The target was the phosphorelay protein LuxU from Vibrio brasiliensis.

Target sequence: MEYSCTELNYLINNVCFGNEADAMSLIKNLRSEILALGICCDPTSQSFVSIEDISSRKHKLVGSSGLLGLFSLSKYLREIVFIDGQFEYNYYTFVASIRAIISYLDELIRQLGKGKSYRCTCHIE

Starting minibinder sequence: MAKKKSSGKASKVIQEIANEIAENLGFKNVDASFIVVKSILVNKYGVDKKKVDERIEKYKDKLEKAKTKEEAVSVIKSLLEDFWDQIEEKEQ

The two are predicted to dock like this:
Amino acid sequence: MEYSCTELNYLINNVCFGNEADAMSLIKNLRSEILALGICCDPTSQSFVSIEDISSRKHKLVGSSGLLGLFSLSKYLREIVFIDGQFEYNYYTFVASIRAIISYLDELIRQLGKGKSYRCTCHIE
Amino acid sequence: MAKKKSSGKASKVIQEIANEIAENLGFKNVDASFIVVKSILVNKYGVDKKKVDERIEKYKDKLEKAKTKEEAVSVIKSLLEDFWDQIEEKEQ
Repeated sequence: MEYSCTELNYLINNVCFGNEADAMSLIKNLRSEILALGICCDPTSQSFVSIEDISSRKHKLVGSSGLLGLFSLSKYLREIVFIDGQFEYNYYTFVASIRAIISYLDELIRQLGKGKSYRCTCHIE
Repeated sequence: MAKKKSSGKASKVIQEIANEIAENLGFKNVDASFIVVKSILVNKYGVDKKKVDERIEKYKDKLEKAKTKEEAVSVIKSLLEDFWDQIEEKEQ
């Protein structure tokens, strides 16, 4: 899952009406929720929760990311599958997915921090 | 006012939007909920940005104090209902 200038521009312009501080705040809050979900997937964590709870929290993040116009993220989250009774497999798979999601969100944060003049454009050769 | 087309379209749409936002963003992320409500009101229903910002201030404390999804739905629904006419016009 890679940086999408189309999705960042949509969040800034269509959701936040040009308010880049709001866009930054929304991305950072989403990042925090993704990390919190990762902790809940760790079977050694005091915050560890059932597969049903993890799936429910993931589903809410699918909705949240979609409402923000981050459609690539919403699709990626929707495609994560948990296999009942496969706790170790589910944990490793989900941790890898969280790392990919955090990398995506960190790139959005980095691009937003550059200011409008220095961002990668939506025009791709 | 009582003579407005009572199709239930604005009421149904308002309920659906409020449920979606409260469930996915609601009382856990007040700022995000209002940003999304504003986006919908301005982009889909043509409401003036400044009027939306003014009405959000009216409901901000109530949404921050909401302890259940149902309370959050009620607050967001009330905010959307302040723009009933604009929503009804577009949904007809």

All structures, and all gains, losses and neutral results described here, were computed rather than measured.

The first design carried Asn24Ala in the binder's second helix, where the asparagine had rested against target Gly63 and made a backbone hydrogen bond to Ser64. Predicted binding was improved, and the mutation was kept. Alanine lay against Gly63 and Ser64 without that bond, which suggested that a compact side chain suited this spot.

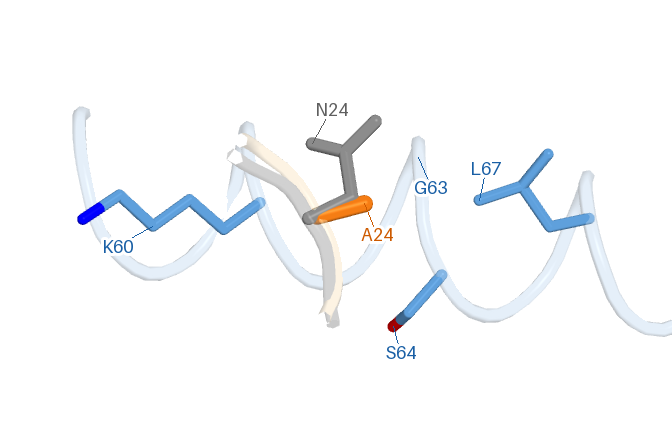
Asn24Ala, with the old side chain in gray, the new one in orange, and target Lys60, Gly63, Ser64 and Leu67 in blue. These views use one predicted model apiece and draw its polar contacts as dashes; the text goes by what most predictions agree on, which may be fewer bonds.

Next came Glu20Phe + Ser39Ala. Binder Glu20 had touched target Leu67, while Ser39, in the third helix, had contacted target Val15 and Phe17 and hydrogen-bonded to the backbone of Asn14. Against the best design so far, predicted binding was reduced, and the pair was dropped. Phe20 reached Gly63 as well as Leu67, Ala39 gave up the hydrogen bond, and binder Ala24 lost touch with target Ser64. The bulky ring may have shifted the second helix, but this design alone could not separate the mutations.

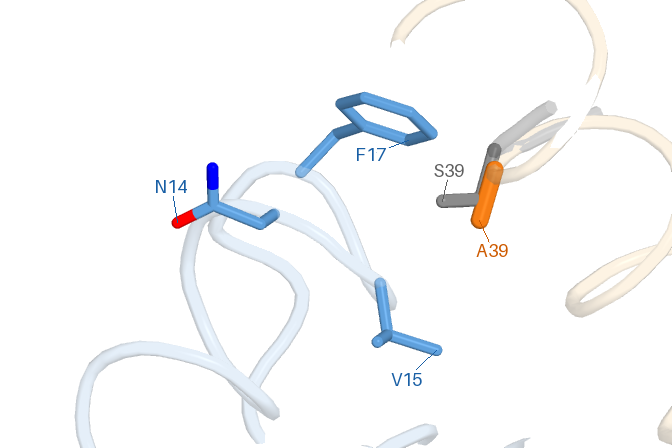
Ser39Ala beside target Asn14, Val15 and Phe17.

Glu23Asp + Leu25Lys changed a glutamate that had grazed target Lys60 and a leucine that had leaned on target Ser64 and Leu67. Predicted binding was greatly reduced, so neither was retained. No reliable placement of the binder emerged, leaving its contacts unknown. Putting a charge where leucine had covered a nonpolar surface was one plausible cause.

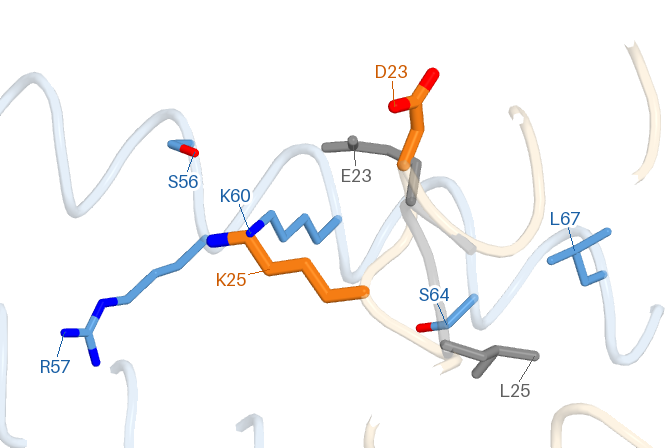
Glu23Asp + Leu25Lys, overlaid on the earlier design's pose, with target Ser56, Arg57, Lys60, Ser64 and Leu67.

Ser39Ala was then made alone, replacing the serine that had bonded to the backbone of target Asn14 and touched Val15 and Phe17. This improved predicted binding and became the best design so far. Alanine stayed against Val15 and Phe17, so a small nonpolar group was probably worth more here than the hydrogen bond. The result also pointed to Glu20Phe as the liability in the earlier pair.

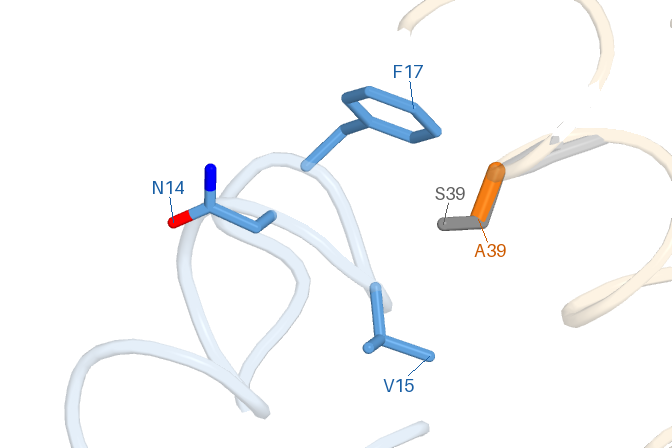
Ser39Ala with target Asn14, Val15 and Phe17.

In Glu20Ile + Leu25Asn, both original residues had contacted target Leu67, and the leucine had also met Ser64. The pair greatly reduced predicted binding and was discarded. Ile20 still reached Leu67, but Asn25 made no lasting contact, and a hydrogen bond from binder Asn29 to target Glu33 disappeared. Lost hydrophobic packing at position 25 was a likely cause, although the isoleucine may have contributed.

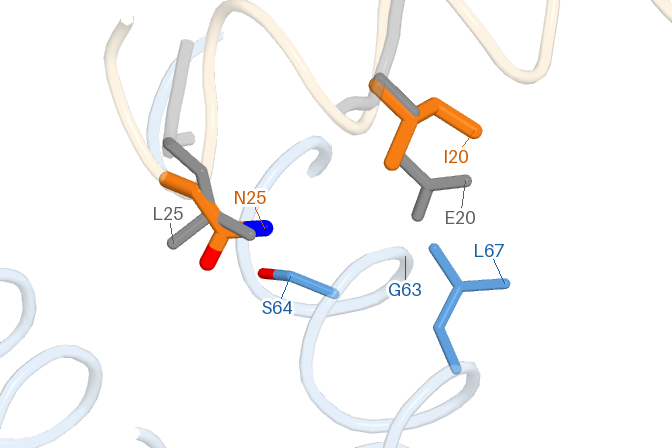
Glu20Ile + Leu25Asn, with the old binder overlaid on the new pose, near target Gly63, Ser64 and Leu67.

Leu25Val + Ala39Val altered the leucine facing target Ser64 and Leu67 and the alanine facing target Val15 and Phe17. Predicted binding was sharply reduced, and the design was set aside. There was no dependable bound arrangement to inspect. Valine, which branches close to the backbone, might have been too short at 25, too wide at 39, or unfavorable in either helix.

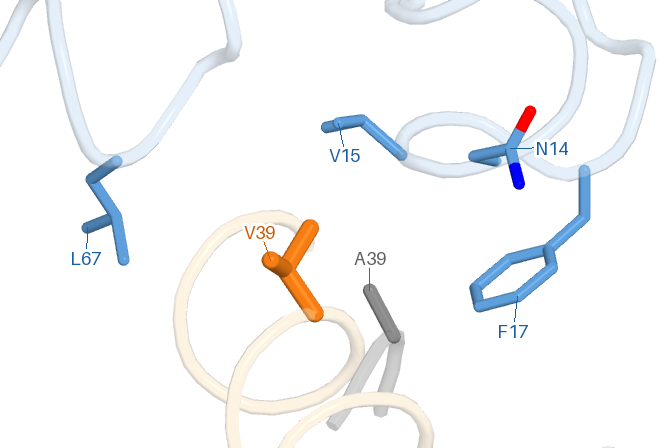
Ala39Val among target Asn14, Val15, Phe17 and Leu67.

Ile35Leu reshaped a third-helix side chain that had sat against target Val15, Asp22 and Leu26. With predicted binding reduced, isoleucine stayed. Leucine held on to Asp22 and Leu26, but both it and binder Ala39 lost Val15. Because these isomers have the same size, the position of the branch apparently mattered.

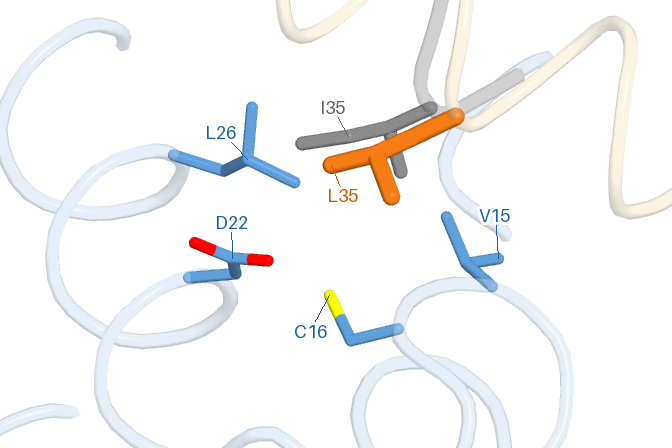
Ile35Leu with target Val15, Cys16, Asp22 and Leu26.

Asn29Gln + Lys62Ala combined changes to a binder loop residue that had hydrogen-bonded to target Glu33 and a fourth-helix lysine with no persistent target contact. Predicted binding was improved, and both were carried forward. Gln29 also bonded to Glu33, and Ala62 remained out of regular contact. The contacts did not explain the gain, and neither mutation could be credited alone.

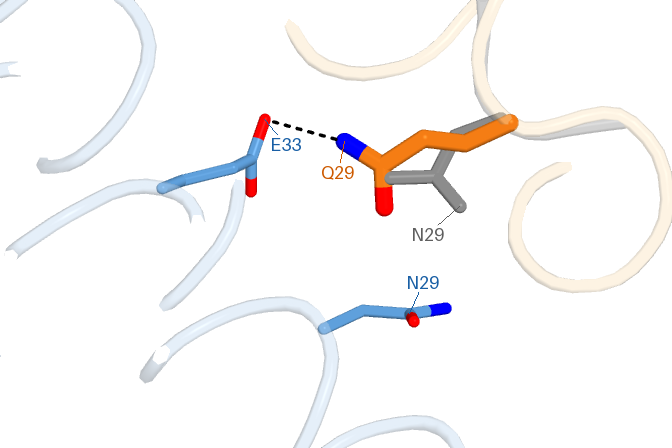
Binder Asn29Gln opposite the target's Asn29 and Glu33.

Leu25Phe placed an aromatic ring where leucine had met target Ser64 and Leu67. It improved predicted binding and joined the best design so far. Phenylalanine kept those neighbors and extended to target Leu68. The wider hydrophobic coverage seemed to outweigh losses elsewhere: binder Ala24 parted from target Gly63, and binder Ala39 and Asn43 from target Phe17.

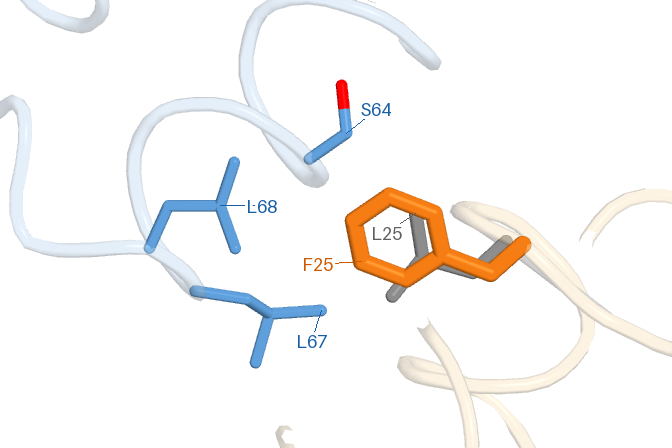
Leu25Phe against target Ser64, Leu67 and Leu68.

Ile21Glu replaced a second-helix residue that had only brushed target Leu67. Predicted binding was greatly reduced, and the mutation was rejected. Glutamate found no stable partner on the target, and binder Gln29 lost its bond to target Glu33, although binder Ile35 picked up target Cys16. The isoleucine may have supported the binder's own packing in a way that a charged residue could not.

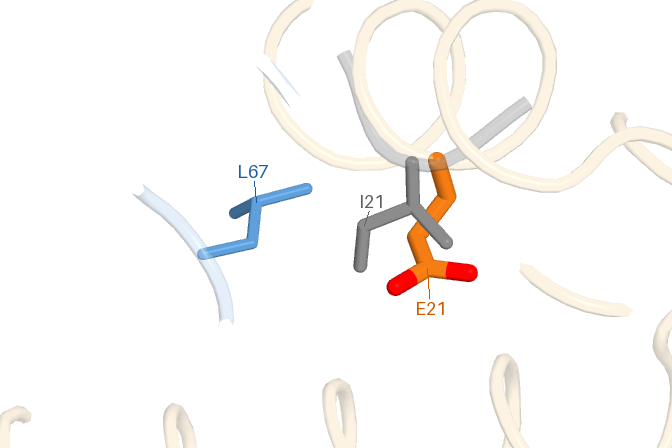
Ile21Glu near target Leu67.

Lys38Arg exchanged one positive side chain for another in the third helix, where lysine had lain against target Phe17. Predicted binding was essentially unchanged, so lysine remained. Arginine touched the same ring, suggesting that either long side chain could supply this contact.

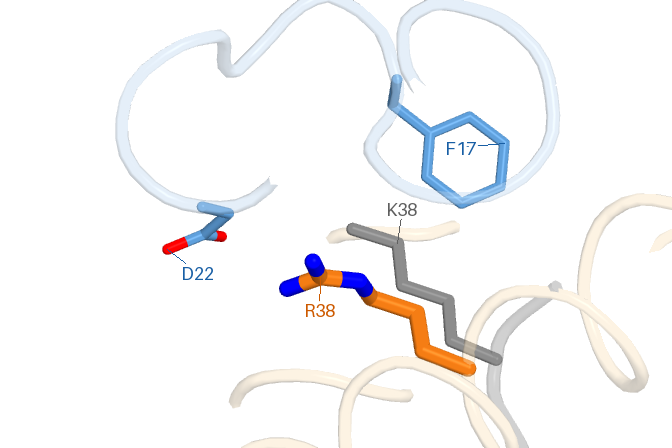
Lys38Arg with target Phe17 and Asp22.

Ile21Leu + Ala24Trp changed the isoleucine at the fringe of target Leu67 and the alanine resting on target Ser64. The design showed greatly reduced predicted binding and went no further. Leu21 still just skimmed Leu67, while Trp24 spread over target Leu30, Glu33, Leu61 and Ser64. Binder Asn43 regained target Phe17, but binder Phe25 lost target Leu68. Tryptophan may have made its extra contacts by displacing the neighboring ring, though an effect of Leu21 could not be excluded.

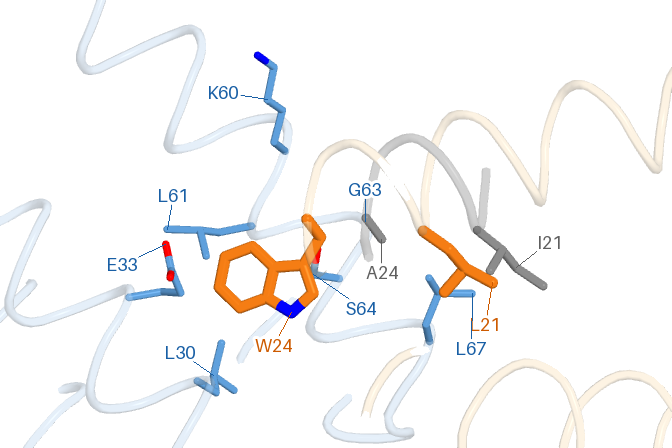
Ile21Leu + Ala24Trp with target Leu30, Glu33, Leu61, Ser64, Leu67 and nearby residues.

Ala24Asn + Gln29Asn restored two starting residues, where alanine had touched target Ser64 and glutamine had bonded to target Glu33. Predicted binding was reduced, and the best design so far stood. Asn24 contacted target Gly63, Ser64 and Leu67 and hydrogen-bonded to the backbone and side chain of Ser64. Binder Asn29, however, lost Glu33 and scarcely reached the target's Asn29. The new bonds perhaps failed to repay that loss or the cost of taking an amide out of water.

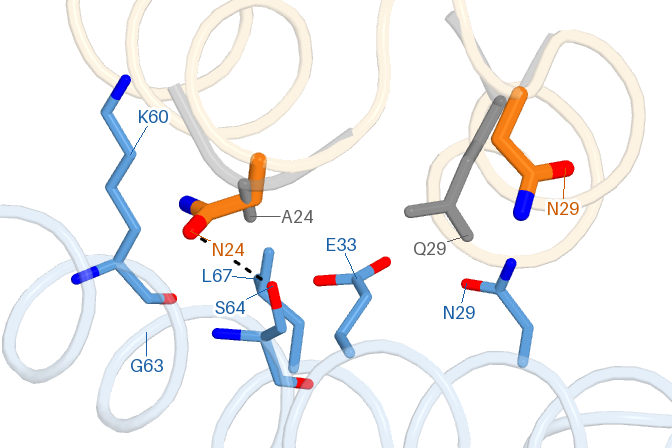
Ala24Asn + Gln29Asn with target Asn29, Glu33, Lys60, Gly63, Ser64 and Leu67.

Gln29Tyr swapped the loop glutamine, the partner of target Glu33, for an aromatic residue. This reduced predicted binding, and glutamine was retained. Tyrosine also bonded to Glu33 and lay against it and target Asn29, while salt bridges formed from binder Glu23 to target Lys60 and from binder Lys28 to Glu33. Yet binder Phe25 lost target Leu67, a hydrophobic contact that may have mattered more than these additions.

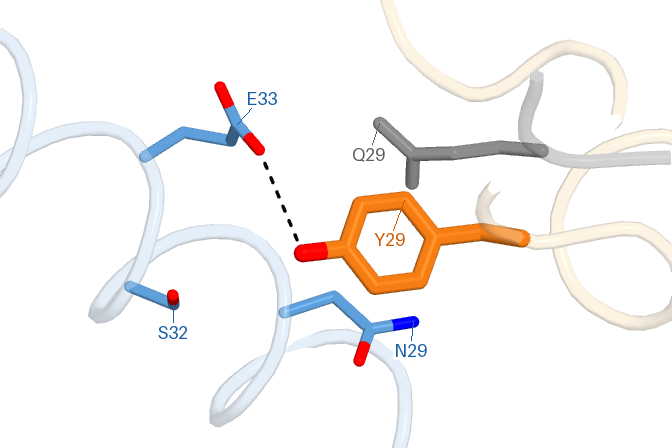
Gln29Tyr beside target Asn29, Ser32 and Glu33.

Gln15Gly removed a second-helix side chain that had made no regular contact with the target. It left predicted binding about unchanged and was not adopted. Glycine did not engage the target either, consistent with a position outside the interface.

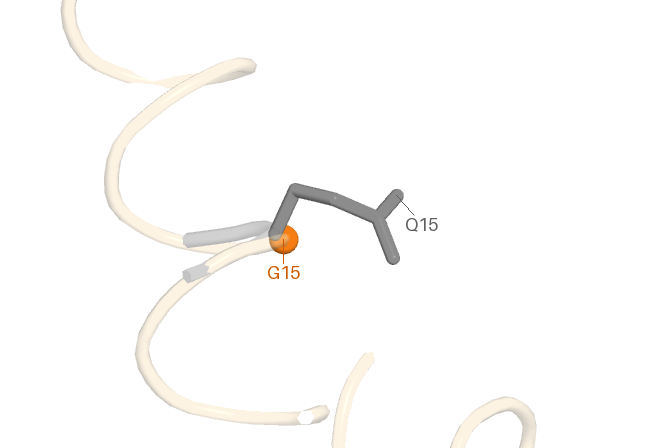
Gln15Gly, with no target residue near enough to be drawn.

Ala24Ser + Phe25Gln replaced the alanine on target Ser64 and the ring covering target Ser64, Leu67 and Leu68. Predicted binding was greatly reduced, and the pair was not kept. Ser24 stayed against Ser64 and made a backbone hydrogen bond to it, but Gln25 only grazed target Leu26, Asn29, Ser64 and Leu68. Binder Gln29 traded its bond to target Glu33 for contact with target Asn29. Losing the ring's hydrophobic surface was the likeliest explanation, though the serine's share was unknown.

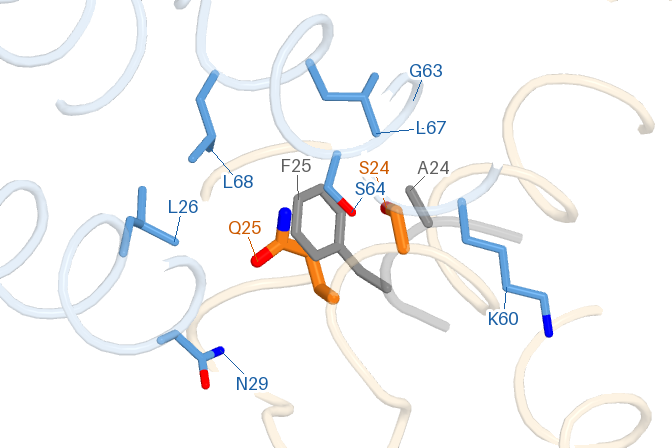
Ala24Ser + Phe25Gln with target Leu26, Asn29, Ser64, Leu67, Leu68 and nearby residues.

The best design overall carried Asn24Ala + Leu25Phe + Asn29Gln + Ser39Ala + Lys62Ala. Its predicted binding was greatly improved over the start, and its interface was modelled with confidence.

Final sequence: MAKKKSSGKASKVIQEIANEIAEAFGFKQVDASFIVVKAILVNKYGVDKKKVDERIEKYKDALEKAKTKEEAVSVIKSLLEDFWDQIEEKEQ

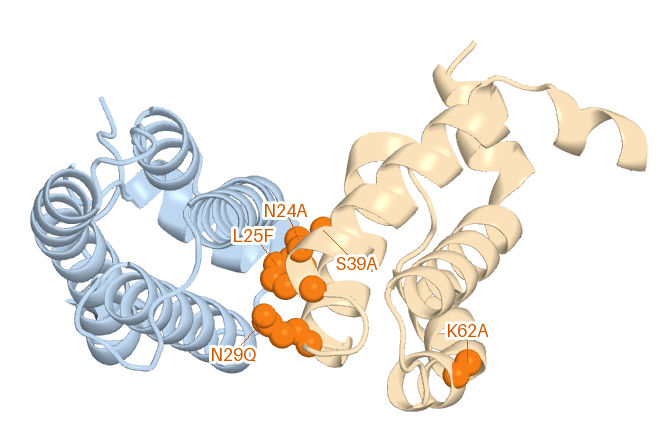
The whole final complex, with the target in pale blue, the binder in pale orange and the side chains that differ from the start as orange spheres.

Against LuxU, the predictions favored a large hydrophobic side chain at binder position 25, with phenylalanine covering target Ser64, Leu67 and Leu68, and binder Glu20 and Val36 also meeting Leu67. They favored small, nonpolar alanine at 24, against target Ser64, and at 39, against target Val15. Isoleucine was preferred to leucine at 35, over target Val15, Asp22 and Leu26. Binder Lys38, Val42 and Lys49 contacted target Phe17, with arginine about as good at 38. The favored design kept hydrogen bonds from binder Gln29 to target Glu33 and from binder Asn43 to the backbone of target Asn14.

The predictions argued against glutamate at 21, tyrosine at 29 and, by inference, phenylalanine at 20. Polar, charged or shorter residues at 25, tryptophan at 24 and valine at 39 also looked unfavorable, though each was seen only alongside another mutation. Extra hydrogen bonds or salt bridges did not by themselves improve predicted binding, which appeared to depend more on a close nonpolar fit.